Mutating a minibinder against a Rosistilla polyhydroxyalkanoic acid system protein

The target is the Rosistilla polyhydroxyalkanoic acid system protein (PHA_gran_rgn), or possibly one domain of it: MPKVNSQVTNTLGKEKAKEKLDYMAERMERDYGDKVKNMQRVWEEDTLTISFEAMGFKIKSLLSVSEDVVDVESQLPLAAMPFKGMVQTRMVDTLQKMLS

The starting binder has 77 residues: NKKEKRAARKLDLLVMAFFINILLANFAAQLYIEKLKEGESEEEAIKEVAKILNKALDKLDKEVDKEIEEIEKEEEQ

A model of the two together, with the target as the first chain:
């Protein structure tokens, strides 16, 4: 799966950013998990992985938390690549608001 | 407790926006493939799908921004 990499500034520090991202992942699974197939959320150390299948395509996002940044790797379908910038910009903006 | 409820409402809107943004990537991929199957060139299919995607993203942004702004006005009062 093609990868799209982004970085979001973290002004909250590692611990608080992980708390907010954990809340996001829990609410996303709770509120929208039945709207998609095989939604999973997994922490491995400081990296949160969210994955699911919708509309015949798999999506996986890895959010790696550091003290001053969160690195986001999105694994999108090949057919989405022409539109990645539009999606990436909005995803970064939303995460930036969460981490402020 | 009202302060906590407003903060939760804002965060929940952002979670929704994050989720829908990801879904729209899959929607764009699906629509692009369908247009190619219909015989459109890559250039034309990309242009048409990008226009549709941009409209959907703009509508989402406007609705989310409006809701957050309303919540923030409550905080100032």
């Amino acid at each position: 799966m093609p990868k799209v990499n982004s970085q979001v500034t973290n002004t909250l520090g590692k611990e608080k950013a992980k708390e907010k991202l954990d809340y996001m992942a829990e609410r996303m699974e709770r509120d929208y998990g039945d709207k998609v197939k095989n939604m999973q959320r997994v922490w491995e150390e400081d990296t949160l992985t969210i994955s699911f299948e919708a509309m015949g395509f798999k999506i996986k996002s890895l959010l790696s938390v550091s003290e001053d940044v969160v690195d986001v790797e999105s694994q999108l379908p090949l057919a989405a690549m022409p539109f990645k910038g539009m999606v990436q910009t909005r995803m970064v903006d939303t995460l930036q608001k969460m981490l402020s | 407790n009202k302060k906590e409820k407003r903060a939760a409402r804002k965060l929940d809107l952002l979670v929704m926006a994050f989720f829908i943004n990801i879904l729209l990537a899959n929607f764009a991929a699906q629509l692009y493939i369908e247009k190619l199957k219909e015989g459109e060139s890559e250039e034309e299919a990309i242009k048409e799908v990008a226009k549709i995607l941009n409209k959907a993203l703009d509508k989402l942004d406007k609705e989310v921004d409006k809701e957050i702004e309303e919540i923030e006005k409550e905080e100032e009062q």

The site is a largely hydrophobic surface of target helices, strands and loops, rich in methionine and phenylalanine. The binder's first helix runs along it, while the second covers target Pro82, Phe83, Met86 and Arg90. All structures and binding outcomes here are computed, not measured.

Each mutant is made from the best design so far, the incumbent, and compared with it. Mutations are always in the binder, and the residues they touch belong to the target.

Ile33Asn replaces a first-helix side chain that packs against target Phe57 and Ala79. Were the binder to take it on, the predicted result would be essentially no change in binding. Asn33 only grazes those residues, suggesting that this hydrophobic contact is dispensable. The starting design remains the incumbent.

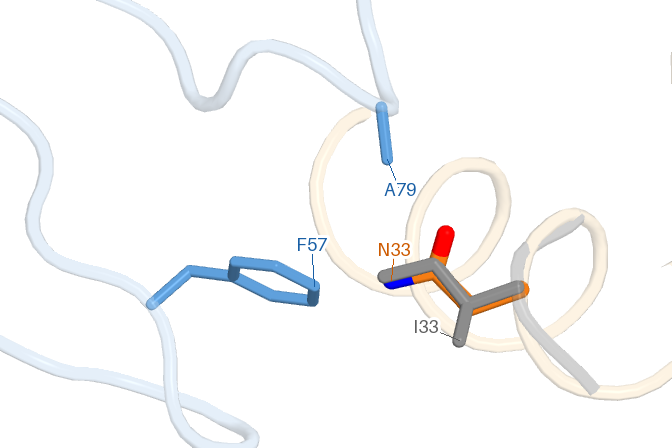
Ile33Asn beside target Phe57 and Ala79, with the old side chain gray, the new one orange and the target's residues blue. The close-ups each come from a single predicted structure, whose polar contacts are dashed; the text follows the consensus of the predictions, so the two can differ.

Phe18Ile/Phe19Leu/Asn21Ile/Val49Ala alters both helices. In the first, Phe18 touches target Met24, Met28, Met91 and Leu95; Phe19 touches Met28, Tyr32, Val36, Met39 and Phe52; and Asn21 touches Arg90. In the second, Val49 meets Phe83. With these mutations, the modelled complex seems far more loosely bound. The binder shifts, Ile18 keeps only Met91 and Leu19 only Met28, although Ile21 spans Val87, Arg90 and Met91 and Ala49 still meets Phe83. Lost aromatic bulk may contribute, but no mutation can be singled out.

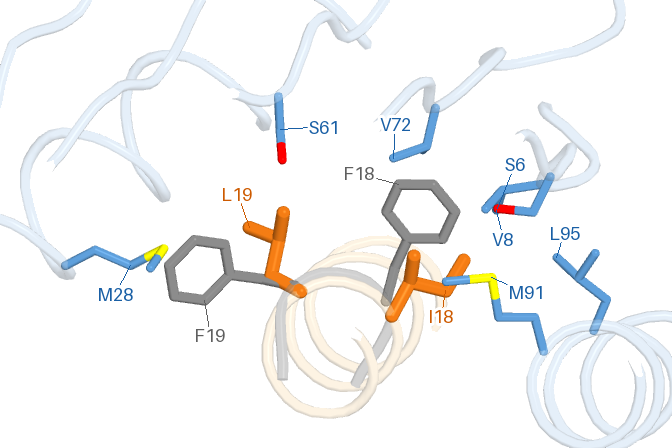
Phe18Ile and Phe19Leu, with the old binder laid onto the new pose, near target Met28, Met91 and Leu95.

Ala50Ser adds a hydroxyl to a second-helix residue resting on target Phe83. Its predicted binding is level with the incumbent's. Ser50 touches Met86 instead, so one small side chain apparently serves as well as the other.

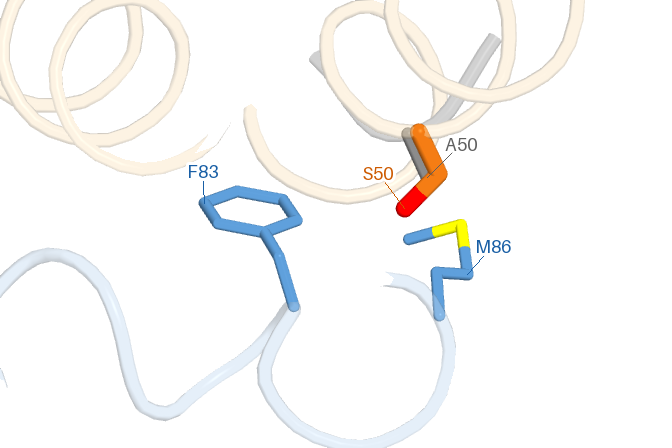
Ala50Ser with target Phe83 and Met86.

Phe19Tyr/Leu57Phe enlarges the ring in the hydrophobic patch around target Val36 and Phe52, along with a second-helix leucine lying on Met86 and Arg90. The pair appears detrimental to predicted binding. Phe57 of the binder preserves the leucine's contacts, but Tyr19 retains only Met28 and Tyr32, and binder Asp58 loses its salt bridge to Arg90. The patch may accommodate a hydroxyl poorly, though either mutation could be responsible.

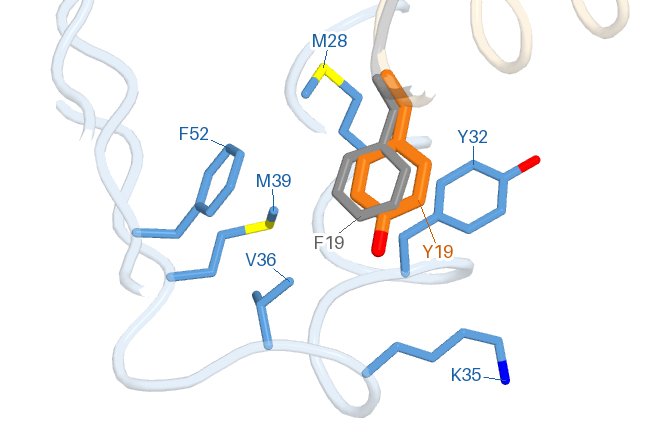
Phe19Tyr among target Met28, Tyr32, Val36, Met39 and Phe52.

Phe19Leu alone removes the ring from that same patch. Following this mutation, the modelled complex shows impaired binding. Like tyrosine, leucine keeps Met28 and Tyr32 but misses Val36, Met39 and Phe52. The likely lesson is that phenylalanine has both the reach and the nonpolar tip this patch needs.

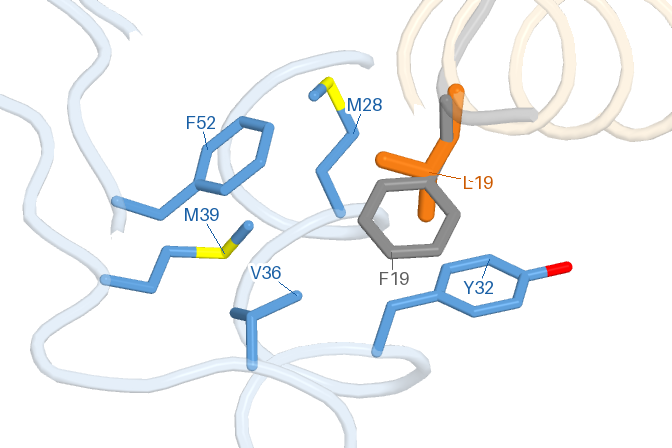
Phe19Leu among target Met28, Tyr32, Val36, Met39 and Phe52.

Asn26Ile/Ile46Met changes an asparagine that hydrogen-bonds to the backbone of target Ala54 and lies against Phe57 and Ile59, plus an isoleucine on Pro82. Were the binder to adopt both, predicted binding would stay about the same. Ile26 spreads across Phe52, Ala54, Met55, Phe57 and Ile59, and Met46 stays on Pro82. Broader packing may offset the lost hydrogen bond.

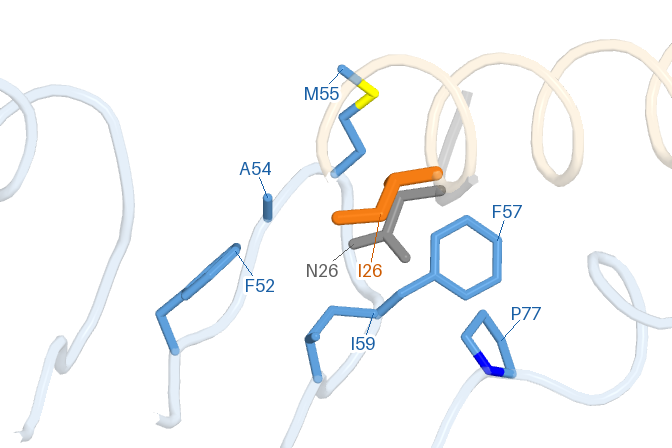
Asn26Ile beside target Phe52, Ala54, Met55, Phe57 and Ile59.

Phe18Asn/Gln30Ala puts an amide in place of the ring among the target's methionines and shortens a glutamine that only brushes Met55 and Phe57. With this pair, the modelled complex seems far more loosely bound. The binder shifts, Asn18 keeps only Met91, and binder Leu11 and Asp12 lose target Tyr23. Ala30 remains marginal. Burying an amide among nonpolar groups is a plausible cost, although it is not tested alone.

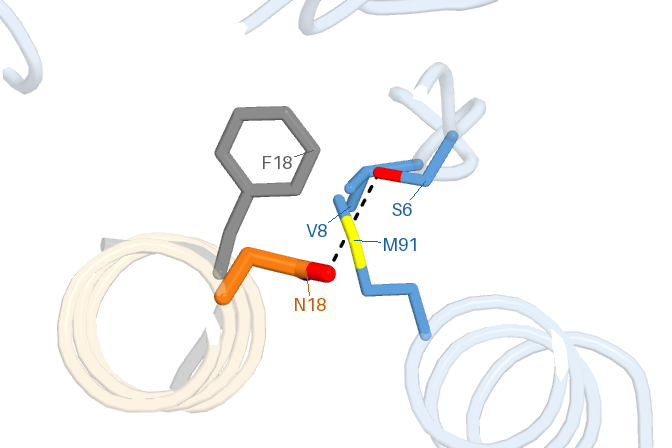
Phe18Asn, with the old binder laid onto the new pose, near target Ser6, Val8 and Met91.

Ile33Leu reshapes the side chain on target Phe57 and Ala79. Against the incumbent, the prediction registers no real change. Leu33 keeps both partners, and together with the asparagine result this suggests a permissive position.

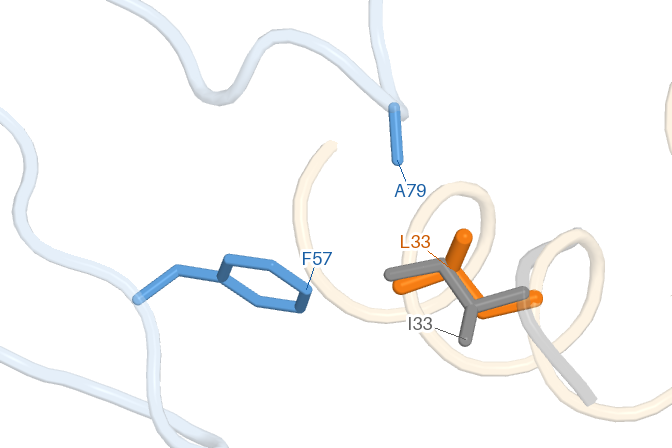
Ile33Leu with target Phe57 and Ala79.

Phe18Gly removes the whole side chain from among target Met24, Met28, Met91 and Leu95. It appears inconsequential for predicted binding. Gly18 merely grazes Thr94, and the contacts do not explain why so much packing can be spared. Loss of this ring alone therefore seems insufficient to account for the earlier setbacks with Ile18 and Asn18.

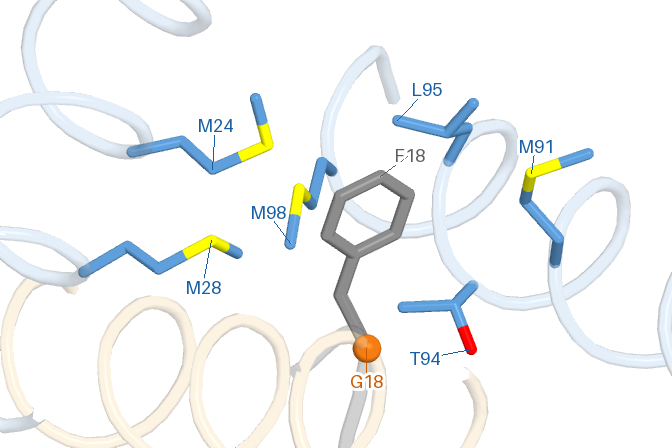
Phe18Gly amid target Met24, Met28, Met91 and Leu95.

Ala17Arg lengthens a first-helix residue that scarcely reaches target Thr94. Following this mutation, the modelled complex shows improved binding. Arg17 forms a salt bridge with Asp93 and both packs against and hydrogen-bonds to Thr94, while binder Asn54 gains a hydrogen bond to Arg90. Reaching these polar partners probably outweighs the like charge of nearby target Lys97. This mutant becomes the incumbent.

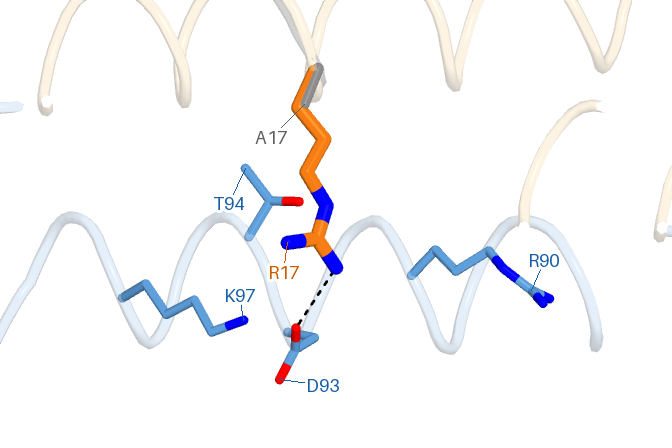
Ala17Arg with target Arg90, Asp93, Thr94 and Lys97.

Asn21Ile/Tyr32His replaces an asparagine now hydrogen-bonded to the backbone of target Val87, and a tyrosine lying on Ala79, Pro82 and Phe83. Were the binder to take on both, the predicted result would be improved binding. Ile21 packs against Arg90 and Met91, while His32 keeps the tyrosine's partners and adds a hydrogen bond to the Ala79 backbone. Either the nonpolar packing or the new bond could explain the gain, and both mutations pass into the incumbent.

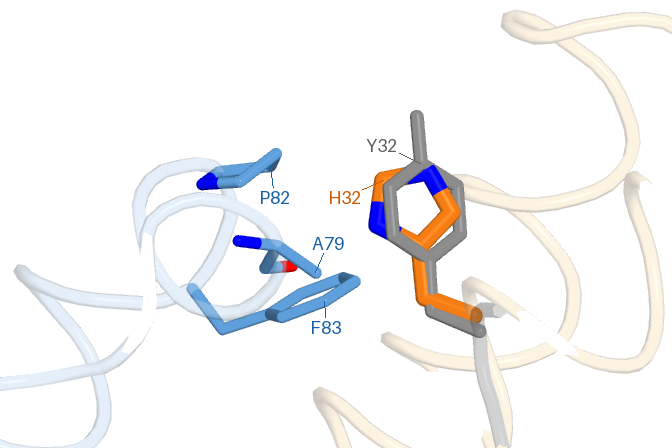
Tyr32His with target Ala79, Pro82 and Phe83.

Asn54Glu introduces a charge in the second helix, where asparagine touches target Met86 and hydrogen-bonds to Arg90. With it, the modelled complex seems about as tightly bound. Glu54 keeps Met86 but loses the bond and makes no salt bridge. An opposite charge nearby does not guarantee a pairing.

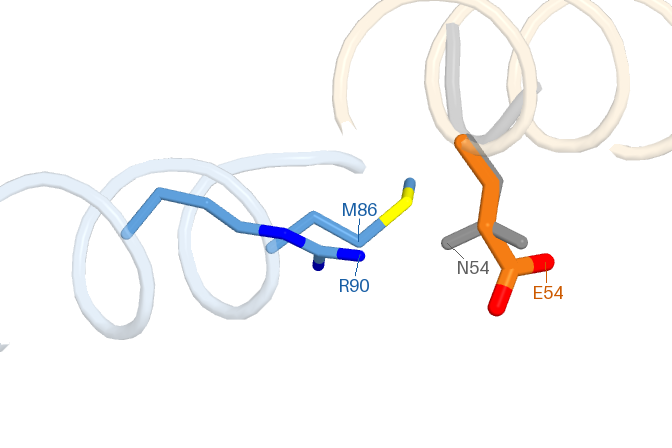
Asn54Glu with target Met86 and Arg90.

Asp58Asn neutralizes a second-helix residue salt-bridged to target Arg90. Predicted binding matches the incumbent's. Asn58 hydrogen-bonds to the same arginine, so a neutral partner seems sufficient here.

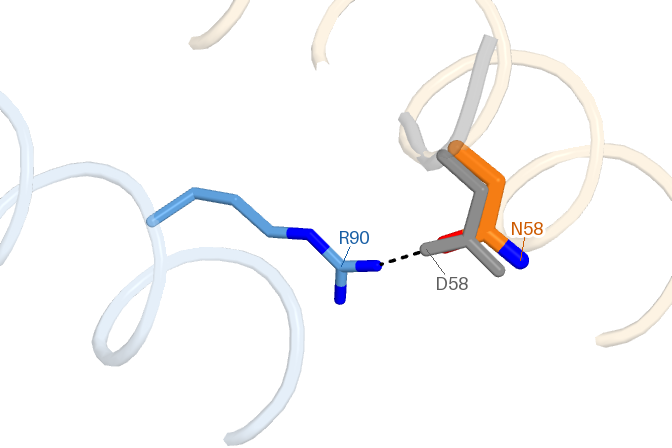
Asp58Asn with target Arg90.

Val15Thr swaps a methyl for a hydroxyl in a first-helix residue touching target Met24, Arg27, Met28 and Met98. It appears to make little difference to predicted binding. Thr15 retains Met24 and Met28, perhaps because it shares valine's branched shape. The incumbent keeps its valine.

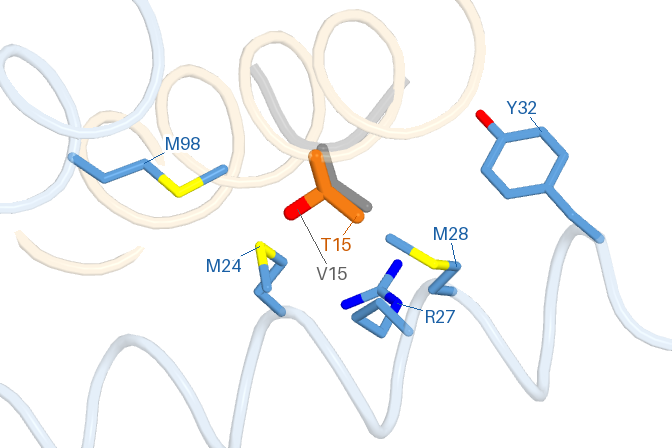
Val15Thr among target Met24, Arg27, Met28 and Met98.

Arg17His/Ile21Leu/Leu53Glu/Leu57Ile changes the arginine paired with target Asp93 and Thr94, the isoleucine on Arg90 and Met91, and the second-helix leucines on Phe83 and Met86 and on Met86 and Arg90, respectively. Following these mutations, the modelled complex shows greatly impaired binding. His17 bonds to Thr94 but lacks the salt bridge, and Glu53 loses Phe83, whereas Leu21 and Ile57 keep their predecessors' packing. The missing ion pair and a charge beside hydrophobic residues are plausible causes, though neither is isolated.

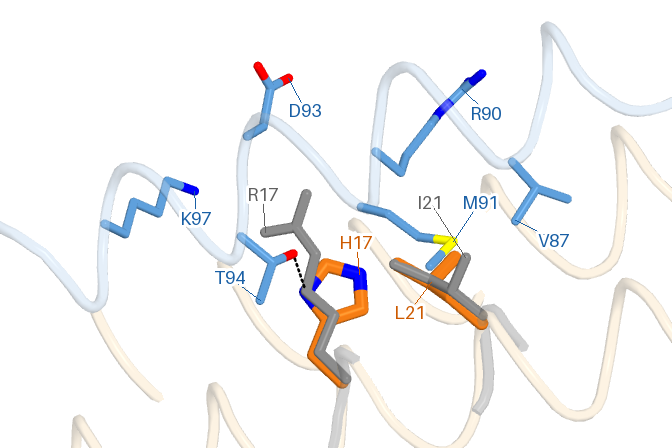
Ile21Leu and Arg17His with target Arg90, Met91, Asp93 and Thr94.

Ala8Arg/Glu75Ala changes an alanine that skims target Tyr23 and a glutamate with no lasting target contact. Were the binder to acquire both, predicted binding would be much the same. Neither replacement engages the target any further, as might be expected so far from the center of the interface.

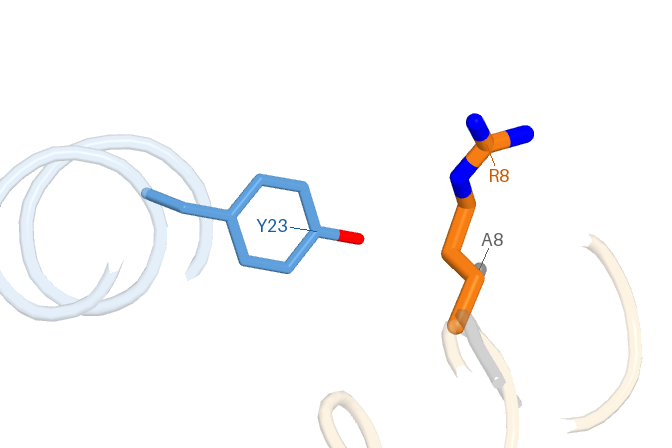
Ala8Arg near target Tyr23.

Val15Thr/Phe18Leu/Ile22Leu/Gln30Lys alters the valine and phenylalanine facing target Met24 and Met28, an isoleucine on Ile59, and the glutamine at the fringe of Met55 and Phe57. With these mutations, the modelled complex seems more tightly bound. Thr15 touches Met24, Arg27 and Met28; Leu18 fits among Met24, Met28, Met91 and Met98; and Leu22 adds Phe52 and Met91 to Ile59. Lys30 stays marginal, while binder Asn26 hydrogen-bonds to the backbone at target Ala54 and Phe57. Since Val15Thr alone was neutral, a better fit by the leucines is a reasonable but unproven explanation. The whole set is kept.

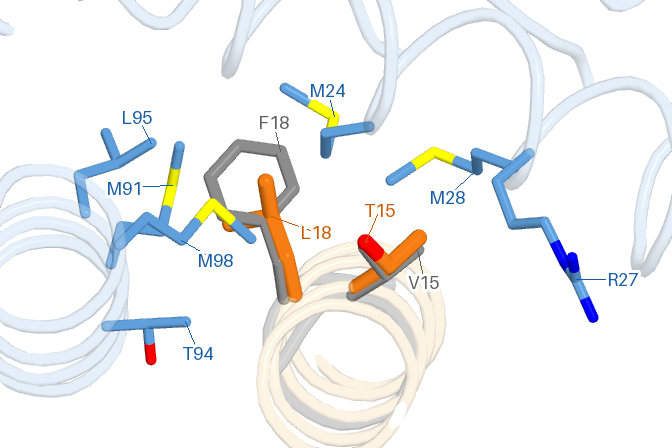
Phe18Leu and Val15Thr among target Met24, Arg27, Met28, Met91 and Met98.

This last incumbent is the best design overall, with a confidently modelled interface and far better predicted binding than the start. It carries Val15Thr/Ala17Arg/Phe18Leu/Asn21Ile/Ile22Leu/Gln30Lys/Tyr32His: NKKEKRAARKLDLLTMRLFIILLLANFAAKLHIEKLKEGESEEEAIKEVAKILNKALDKLDKEVDKEIEEIEKEEEQ

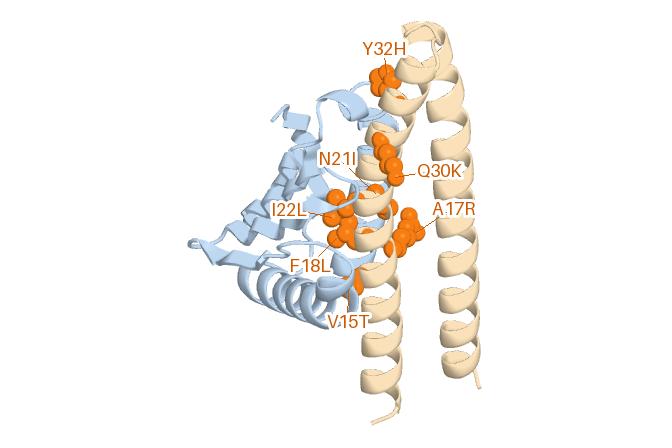
The final complex, with the target pale blue, the binder pale orange and the side chains that differ from the start as orange spheres.

The predictions favor a binder with a hydrophobic first-helix face bordered by well-placed polar groups. The clearest preferences are phenylalanine at binder position 19, reaching toward target Val36 and Phe52, and arginine at 17, pairing with Asp93 and Thr94. Leucines at 18 and 22, isoleucine at 21 and histidine at 32, bonded to the target Ala79 backbone, are favored as parts of combinations. On the second helix, the best design keeps leucines at 53 and 57 over target Met86 and polar partners for Arg90. Binder positions 15, 33, 50, 54 and 58 tolerate the substitutions tried. The predictions argue against leucine at 19 and, less certainly because other mutations came with them, against tyrosine at 19, asparagine at 18, histidine at 17 and glutamate at 53.